# Recognizing a mixed surface on a ribosomal-protein-alanine N-acetyltransferase

A surface that mixes rings, charges and exposed backbone asks a binder to cover nonpolar patches without stranding polar groups away from water. This site on the ribosomal-protein-alanine N-acetyltransferase of Chitinivorax poses that problem, with a proline-rich loop, a helix bearing both kinds of charge, and strands carrying aromatic side chains. The binder is a 67-residue miniprotein. All structures and binding effects described here come from computation, not experiment.

Target: MKQPPVLRDEGLTLRMANDSDIHTLVEFYQRNQAFLQPFSPPWPDSMLELEAWPARLTSQWDEFLQGRGCKLYVFDGRQVIGSIGISGIQRGPFQACFIGYELDEHAQGKGIATRAVRLVVDYAFTELGMHRVQANYMPTNERSGNLLRRLGFTVEGYARDYLYINGKWADHILTSLTNTNMLKP

Starting binder: MNERYLRLLLAAGFDEEEARRFLRFVEYGIHVMGFTPDEVRDLVREKFPEFYPYFDEIVFDYFDGDD

Predicted starting complex, target first:
Amino acid sequence: MKQPPVLRDEGLTLRMANDSDIHTLVEFYQRNQAFLQPFSPPWPDSMLELEAWPARLTSQWDEFLQGRGCKLYVFDGRQVIGSIGISGIQRGPFQACFIGYELDEHAQGKGIATRAVRLVVDYAFTELGMHRVQANYMPTNERSGNLLRRLGFTVEGYARDYLYINGKWADHILTSLTNTNMLKP
Amino acid sequence: MNERYLRLLLAAGFDEEEARRFLRFVEYGIHVMGFTPDEVRDLVREKFPEFYPYFDEIVFDYFDGDD
Repeated sequence: MKQPPVLRDEGLTLRMANDSDIHTLVEFYQRNQAFLQPFSPPWPDSMLELEAWPARLTSQWDEFLQGRGCKLYVFDGRQVIGSIGISGIQRGPFQACFIGYELDEHAQGKGIATRAVRLVVDYAFTELGMHRVQANYMPTNERSGNLLRRLGFTVEGYARDYLYINGKWADHILTSLTNTNMLKP
Repeated sequence: MNERYLRLLLAAGFDEEEARRFLRFVEYGIHVMGFTPDEVRDLVREKFPEFYPYFDEIVFDYFDGDD
């Protein structure tokens, strides 16, 4: 039976969430709603309701067990300060996936996002056997663009009307990092 | 797989770009944001009412076909 990952780096733990984490999950989204929404698809009305989270976590665990994705949360101690999701896993000749991430406003500027995304990229390459990791971001999302550039992602394209965000269809810059671009010494 | 759902929407009269954007919205909500199918249904009813009559066919077939 396949076990979900637990990824660690100096006080950070990335893992899937359980029902015992629901309060800190709701608190994370509650305090970061205004910070995240300019770059996020619309949330359901139930996003901040404690009672909606058990079913949502069940869906996330089902996606993992079926091999379609892996939604990890970034824990600082017991507090959720972010999320990084692996999705769109394609096998066969592609061996590619997408990543998306969210980070606490108060955790910005401390290298936390870089450390967390690096852990997930390494997991995708080594444990999931991916050759390519793809990440797309809105042109106005400078934090995300700078993070991806710092991690060695390269721009591959521009997608018009890629996602419905903040009441409109938003363009995205398409980027990727390949396993061969993670140079060995 | 997207081709079957896309064909459904094209047969209903939607143009291809419109149909593909809608399908991406649904797939992203379920597979990237981690929302439940019921939560995505509520979002479709609110944000994309013209697609709402076709949502259950798409979501039911998609999950049944993939599971």

Each candidate adds a few swaps to the best design so far and is compared with it. Swaps always refer to the binder.

## Helix 2 and its neighbors

The first candidate is R24M+L43D+F63W. Binder Arg24 hydrogen-bonds to the backbone of target Tyr162 and rests against Tyr162 and Leu163. Binder Leu43 covers target Pro42, Trp43 and Pro44, while binder Phe63 has no stable partner. Predicted binding is far weaker, and the starting design stays. No reliable pose emerges, but methionine cannot donate the hydrogen bond, and aspartate would put charge against nonpolar rings. Either could be costly.

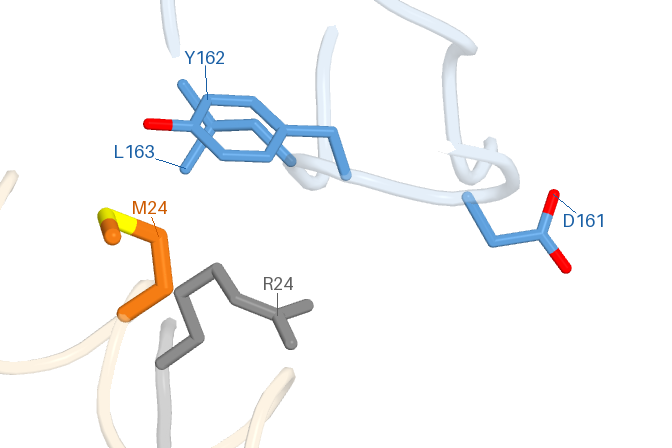
R24M beside target Asp161, Tyr162 and Leu163, with the old side chain gray, the new one orange and target residues blue. Dashes in these pictures mark polar contacts in a single prediction; the text follows the consensus of the predictions, so the two can differ.

In H31V+V32I+I58V, binder His31 starts hydrogen-bonded to target Glu63, Val32 bonds through its backbone to target Lys71, and Ile58 makes no lasting contact. Computed affinity is essentially unchanged, so the swaps are dropped. Val31 meets target Ser87, and Ile32 keeps the backbone bond while reaching target Gly85, Ile86, Ser87 and Gly100. The added packing may offset the loss of the histidine's bond and of a salt bridge from binder Arg21 to target Asp161.

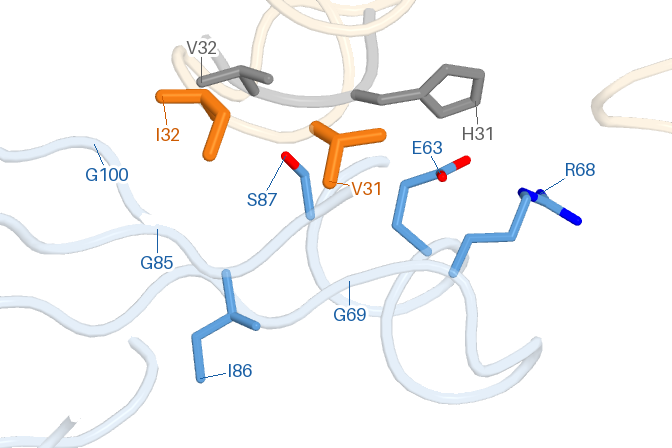
V32I and H31V with target Glu63, Gly85, Ile86, Ser87 and Gly100.

K47H+Y62R+F63R alters binder Lys47, which lies against target Tyr164, and binder Tyr62 and Phe63, neither steadily in contact. The combination is expected to enhance affinity and becomes the best design so far. His47 touches both Pro42 and Tyr164 of the target, plausibly because a flat ring fits well among other rings. Arg62 forms a salt bridge with target Glu63, though it also approaches the like-charged target Arg68, and Arg63 finds no partner. The gain cannot be assigned to one swap.

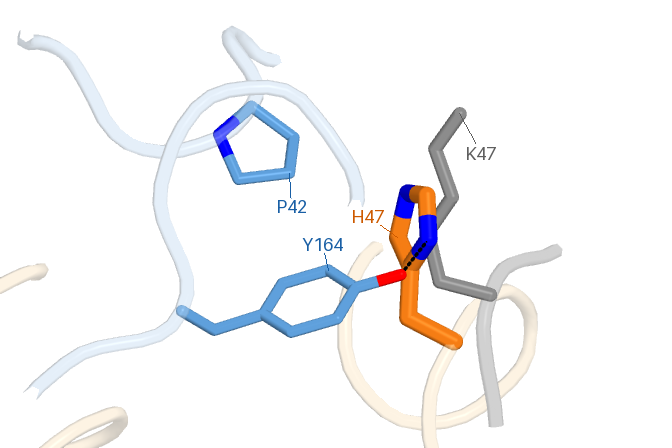
K47H with target Pro42 and Tyr164.

## Polar contacts and their aromatic surroundings

R24K+E39Q+F48Y makes chemically modest changes. Besides Arg24 at target Tyr162, it affects binder Glu39, which pairs with target Arg56, hydrogen-bonds to Ser46 and lies on Pro44. Binder Phe48 sits against target Tyr164 and Trp169. The candidate is computed to be strongly unfavorable and is discarded. Without a dependable pose, the cause is uncertain: glutamine gives up the salt bridge, lysine offers fewer hydrogen-bonding geometries than arginine, and tyrosine adds a hydroxyl to a ring contact.

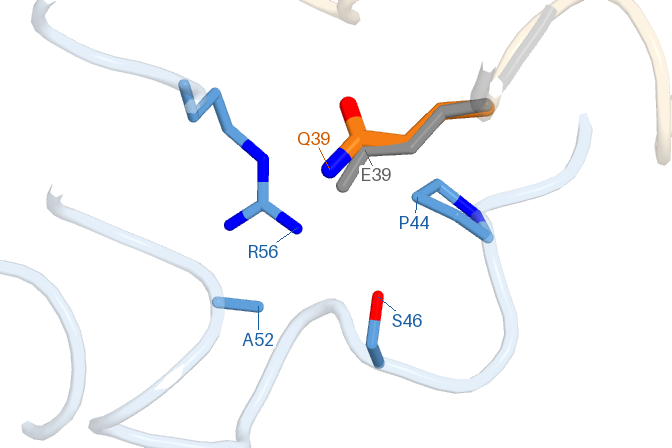
E39Q, overlaid on the earlier design's pose, with target Pro44, Ser46, Ala52 and Arg56.

F22I+R24N replaces binder Phe22, which only grazes target Trp169, and again Arg24, the partner of target Tyr162 and Leu163. Predicted binding holds level, and neither swap is kept. Ile22 settles against Trp169, while Asn24 gives up the arginine's packing but keeps the bond to the Tyr162 backbone. A suitably placed donor may therefore matter more here than positive charge, although Ile22 could be compensating.

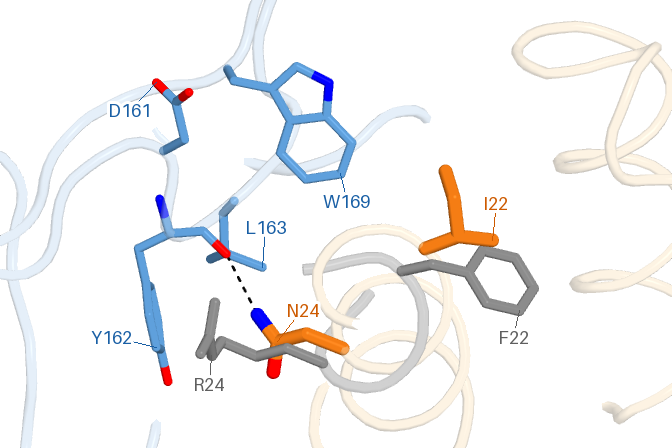
R24N and F22I with target Asp161, Tyr162, Leu163 and Trp169.

## Where helix 2 meets the strands

In Y28R+H31D, the outgoing binder Tyr28 spans target Pro41 and Leu163. Binder His31 bonds to target Glu63 and by now also touches Arg68 and Ser87. The pair is expected to reduce affinity and is set aside. Arg28 retains only Leu163, and Asp31 places a carboxylate near that of target Glu63. Lost ring packing and charge repulsion are both plausible causes.

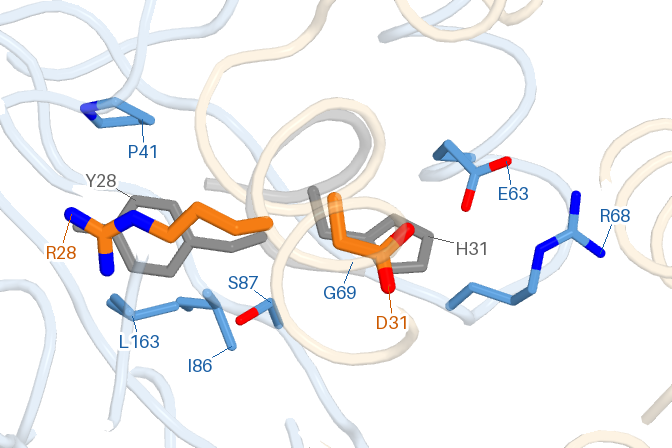
H31D and Y28R with target Pro41, Glu63, Arg68, Ser87 and Leu163.

H31G+V32I removes the same histidine side chain from target Glu63 and enlarges binder Val32, which touches target Gly100 and bonds through its backbone to Lys71. This candidate is predicted to bind more tightly, and both swaps are carried forward. Gly31 just brushes the strand at target Gly85 to Ser87. Ile32 preserves the Lys71 bond and packs against target Gly85, Ser87, Ile99 and Gly100.

Glycines leave a strand's surface open to a larger hydrophobic partner. Yet Ile32 brought no net gain alongside Val31 and Val58, so the benefit seems to depend on context, perhaps on the room that Gly31 leaves.

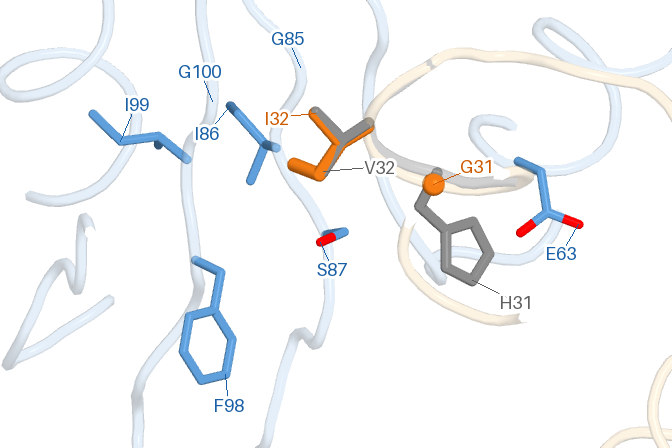
V32I and H31G with target Glu63, Gly85, Ile86, Ser87, Ile99 and Gly100.

## The proline-rich loop and nearby rings

M33Y+F48Y+D66E changes binder Met33 on target Pro41, Phe48 on target Tyr164 and Trp169, and Asp66 at the fringe of target Arg68. Predicted binding is weaker, leaving the best design so far in place. Tyr33 still touches Pro41, but binder Tyr28 loses that proline and bonds to target Tyr162, suggesting crowding. Tyr48 keeps Trp169 but loses Tyr164, and Glu66 has no steady contact.

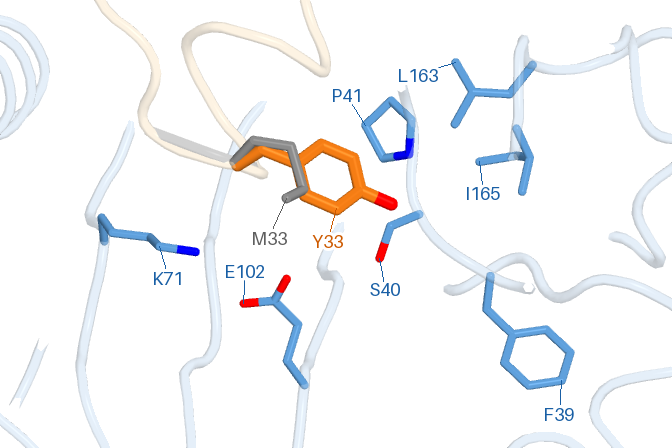
M33Y with target Phe39, Ser40, Pro41, Lys71 and Glu102.

Next comes F25L+I30L+D66N. Binder Phe25 rests on target Tyr164, Ile30 on target Glu63, and Asp66 lightly on target Arg68. The set is computed to be unfavorable and is not adopted. Leu25 still meets Tyr164, Leu30 scarcely reaches Glu63, and Asn66 loses touch. Shape may matter as much as hydrophobicity, since leucine reproduces neither a flat aromatic face nor isoleucine's branching.

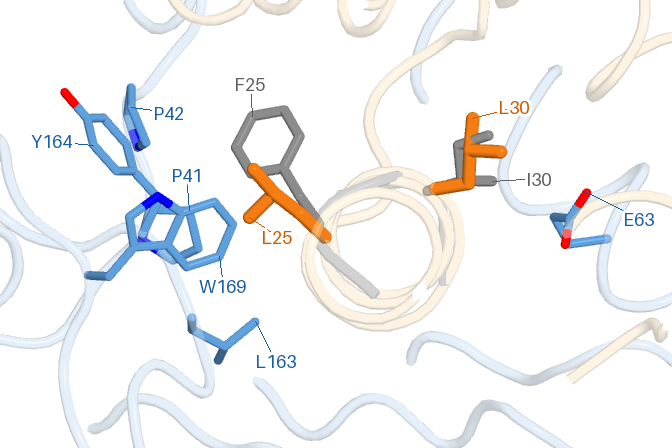
F25L and I30L with target Pro42, Glu63, Tyr164 and Trp169.

M33Y+E39Y puts rings in place of binder Met33, on target Pro41, and Glu39, the partner of target Pro44, Ser46 and Arg56. The swaps are expected to reduce affinity sharply and are rejected. Tyr33 bonds to the backbone of target Phe39 and touches Ser40 and Pro41. Tyr39 lies along target Pro42 to Pro44, bonding to the backbone of Pro42 and Trp43. However, the Arg56 salt bridge and Ser46 bond vanish, and binder Phe35 loses target Trp43 and Met47. The new contacts apparently cannot repay those they displace.

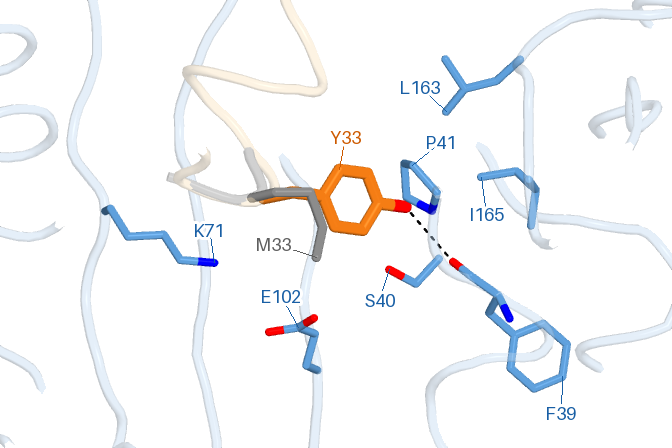
M33Y with target Ser40, Pro41 and the neighboring Phe39.

## The target helix and the rim

In G29S+R62Y, binder Gly29 has no regular partner, whereas Arg62 pairs with target Glu63 and bonds through its backbone to the like-charged target Arg68. Predicted affinity is about the same, and the swaps are not retained. Ser29 stays out of contact, and Tyr62 leans on Arg68. The salt bridge thus looks dispensable, perhaps because repulsion offsets it or the ring contact replaces it.

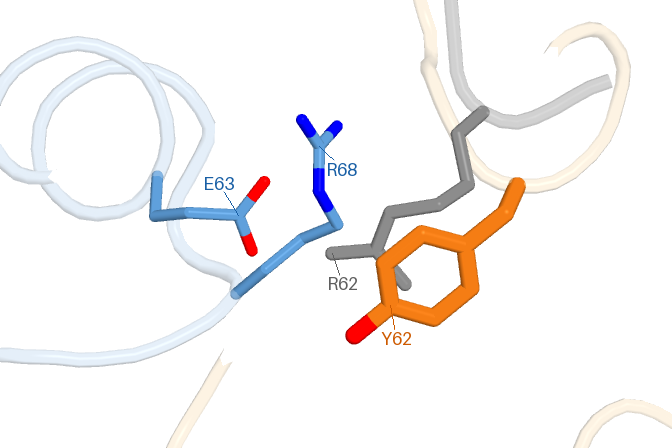
R62Y with target Glu63 and Arg68.

R21Q+M33I+R62V involves binder Arg21 against target Asp161 and Trp169, Met33 on target Pro41, and Arg62 at target Glu63 and Arg68. The candidate is predicted to bind more weakly and is dropped. Gln21 bonds to the Asp161 backbone and keeps Trp169, while Ile33 keeps Pro41 and adds a backbone bond to target Lys71. Val62 hardly reaches Arg68. Unlike tyrosine, valine may be too short to replace the arginine's contacts, though the other swaps could contribute.

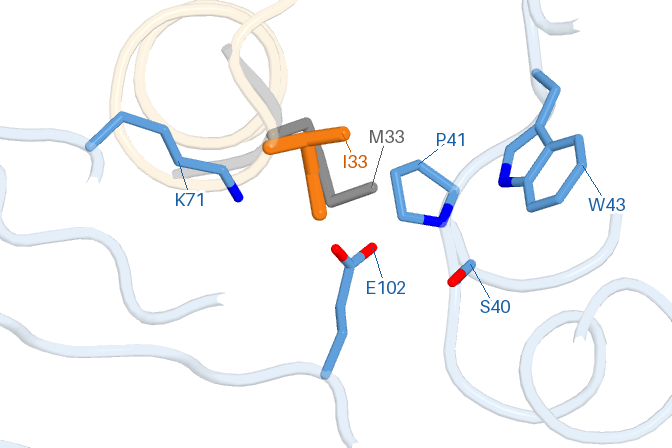
M33I with target Ser40, Pro41, Trp43 and Lys71.

Y5Q+P37A concerns binder Tyr5, which has no stable target contact, and Pro37, which skims target Ser59. The computed effect is neutral, and the best design so far stands. Neither new residue engages the target steadily, as fits peripheral positions.

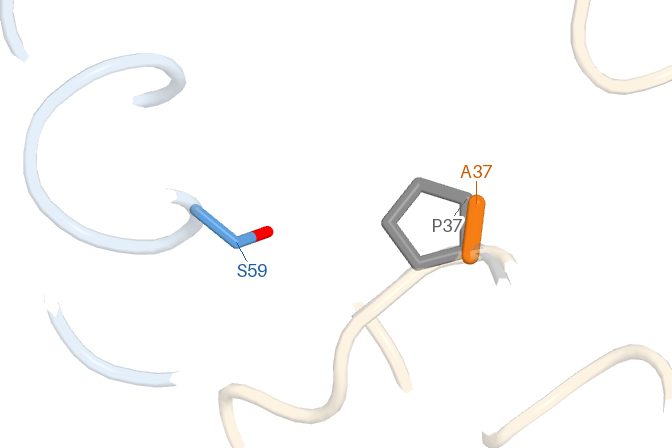
P37A near target Ser59.

R21H+T36E+P37Q exchanges binder Arg21 at target Asp161 and Trp169, Thr36 against target Ala55, Arg56 and Ser59, and Pro37 beside that serine. Predicted binding weakens, so none is carried forward. His21 keeps its partners and adds a bond to the Asp161 backbone. Glu36 touches the same residues as threonine without forming a salt bridge to Arg56, and Gln37 makes no steady contact. Binder Arg24 loses target Leu163, but the contacts offer no clear explanation.

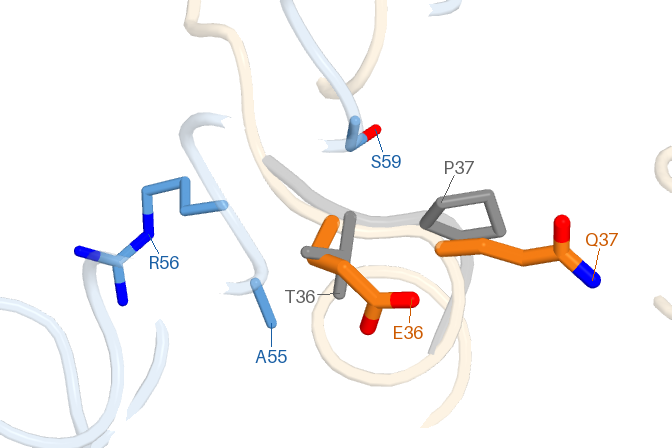
T36E and P37Q with target Ala55, Arg56 and Ser59.

## The Trp43 and Trp169 patches

R21Y+F35W+E39F replaces binder Arg21 at target Asp161 and Trp169, Phe35 on target Trp43, Pro44 and Met47, and Glu39 at target Pro44, Ser46 and Arg56. The result is computed to be highly unfavorable and is discarded. No trustworthy pose is found. Phenylalanine at binder position 39 can form neither of glutamate's polar interactions, and tryptophan may overfill the space at position 35.

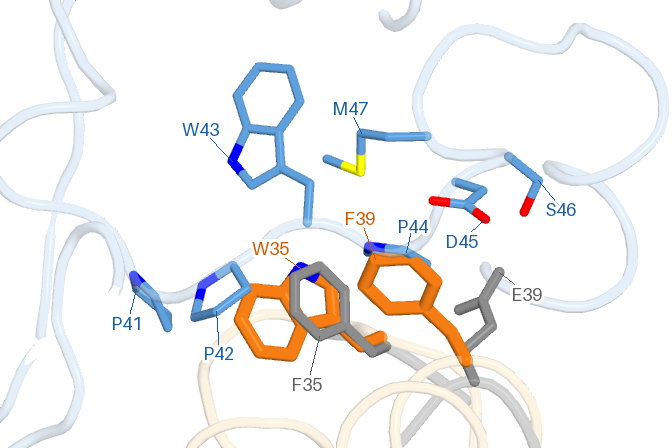
R21Y+F35W+E39F, shown at F35W and E39F on the earlier design's pose, with target Pro41 through Met47.

M33L+F48Y revisits binder Met33 on target Pro41 and Phe48 on target Tyr164 and Trp169. The pair is expected to reduce affinity and is not kept. Leu33 maintains the proline contact, while Tyr48 again loses Tyr164. That repeated loss suggests the hydroxyl disturbs the ring's seating, although F48Y is never tested alone.

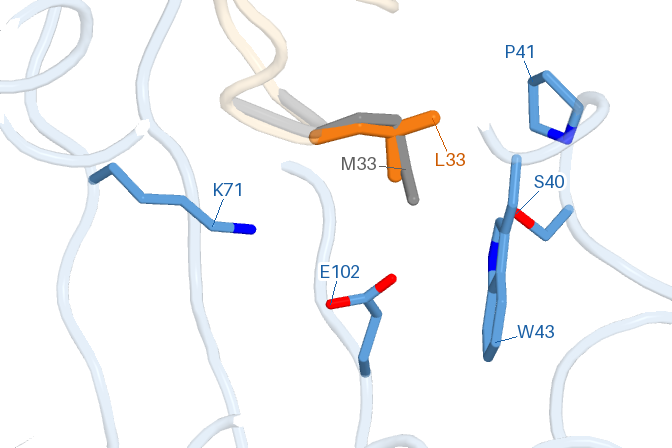
M33L with target Ser40, Pro41, Trp43 and Lys71.

## What the surface asks of a binder

The best design overall carries H31G+V32I+K47H+Y62R+F63R and is predicted to bind more tightly than the start, with a confidently modelled interface.

Final binder: MNERYLRLLLAAGFDEEEARRFLRFVEYGIGIMGFTPDEVRDLVREHFPEFYPYFDEIVFDRRDGDD

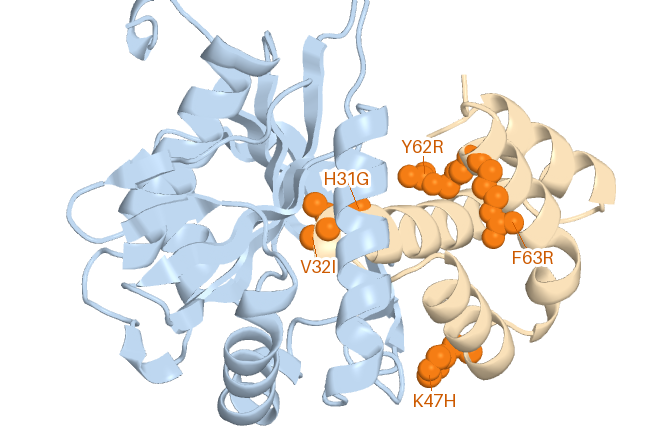
The final complex, with the target pale blue, the binder pale orange and side chains that differ from the start shown as orange spheres.

Because swaps came in groups, preferences at single positions remain inferences. The predictions favor glutamate at binder position 39, facing target Arg56 and Ser46: every candidate replacing it has much weaker predicted binding. At binder position 24 they favor a side chain that bonds to the target's Tyr162 backbone, such as arginine or asparagine.

They also favor closely fitted packing. Binder Ile32, with Gly31 beside it, covers the target's strands. Binder Tyr28, Met33, Phe35 and Leu43 cover the proline-rich loop, while Phe25, His47 and Phe48 meet target Tyr164, and Phe48 and Arg21 meet target Trp169. Binder positions 5, 29 and 37 appear tolerant of the swaps Y5Q, G29S and P37A, and position 62 accepts arginine or tyrosine.

The predictions discourage an acid at binder position 31 near target Glu63, charge at position 43, a hydroxyl on Phe48, and bulky or branched replacements for Met33. Above all, they favor keeping the Glu39 salt bridge over trading it for more aromatic surface.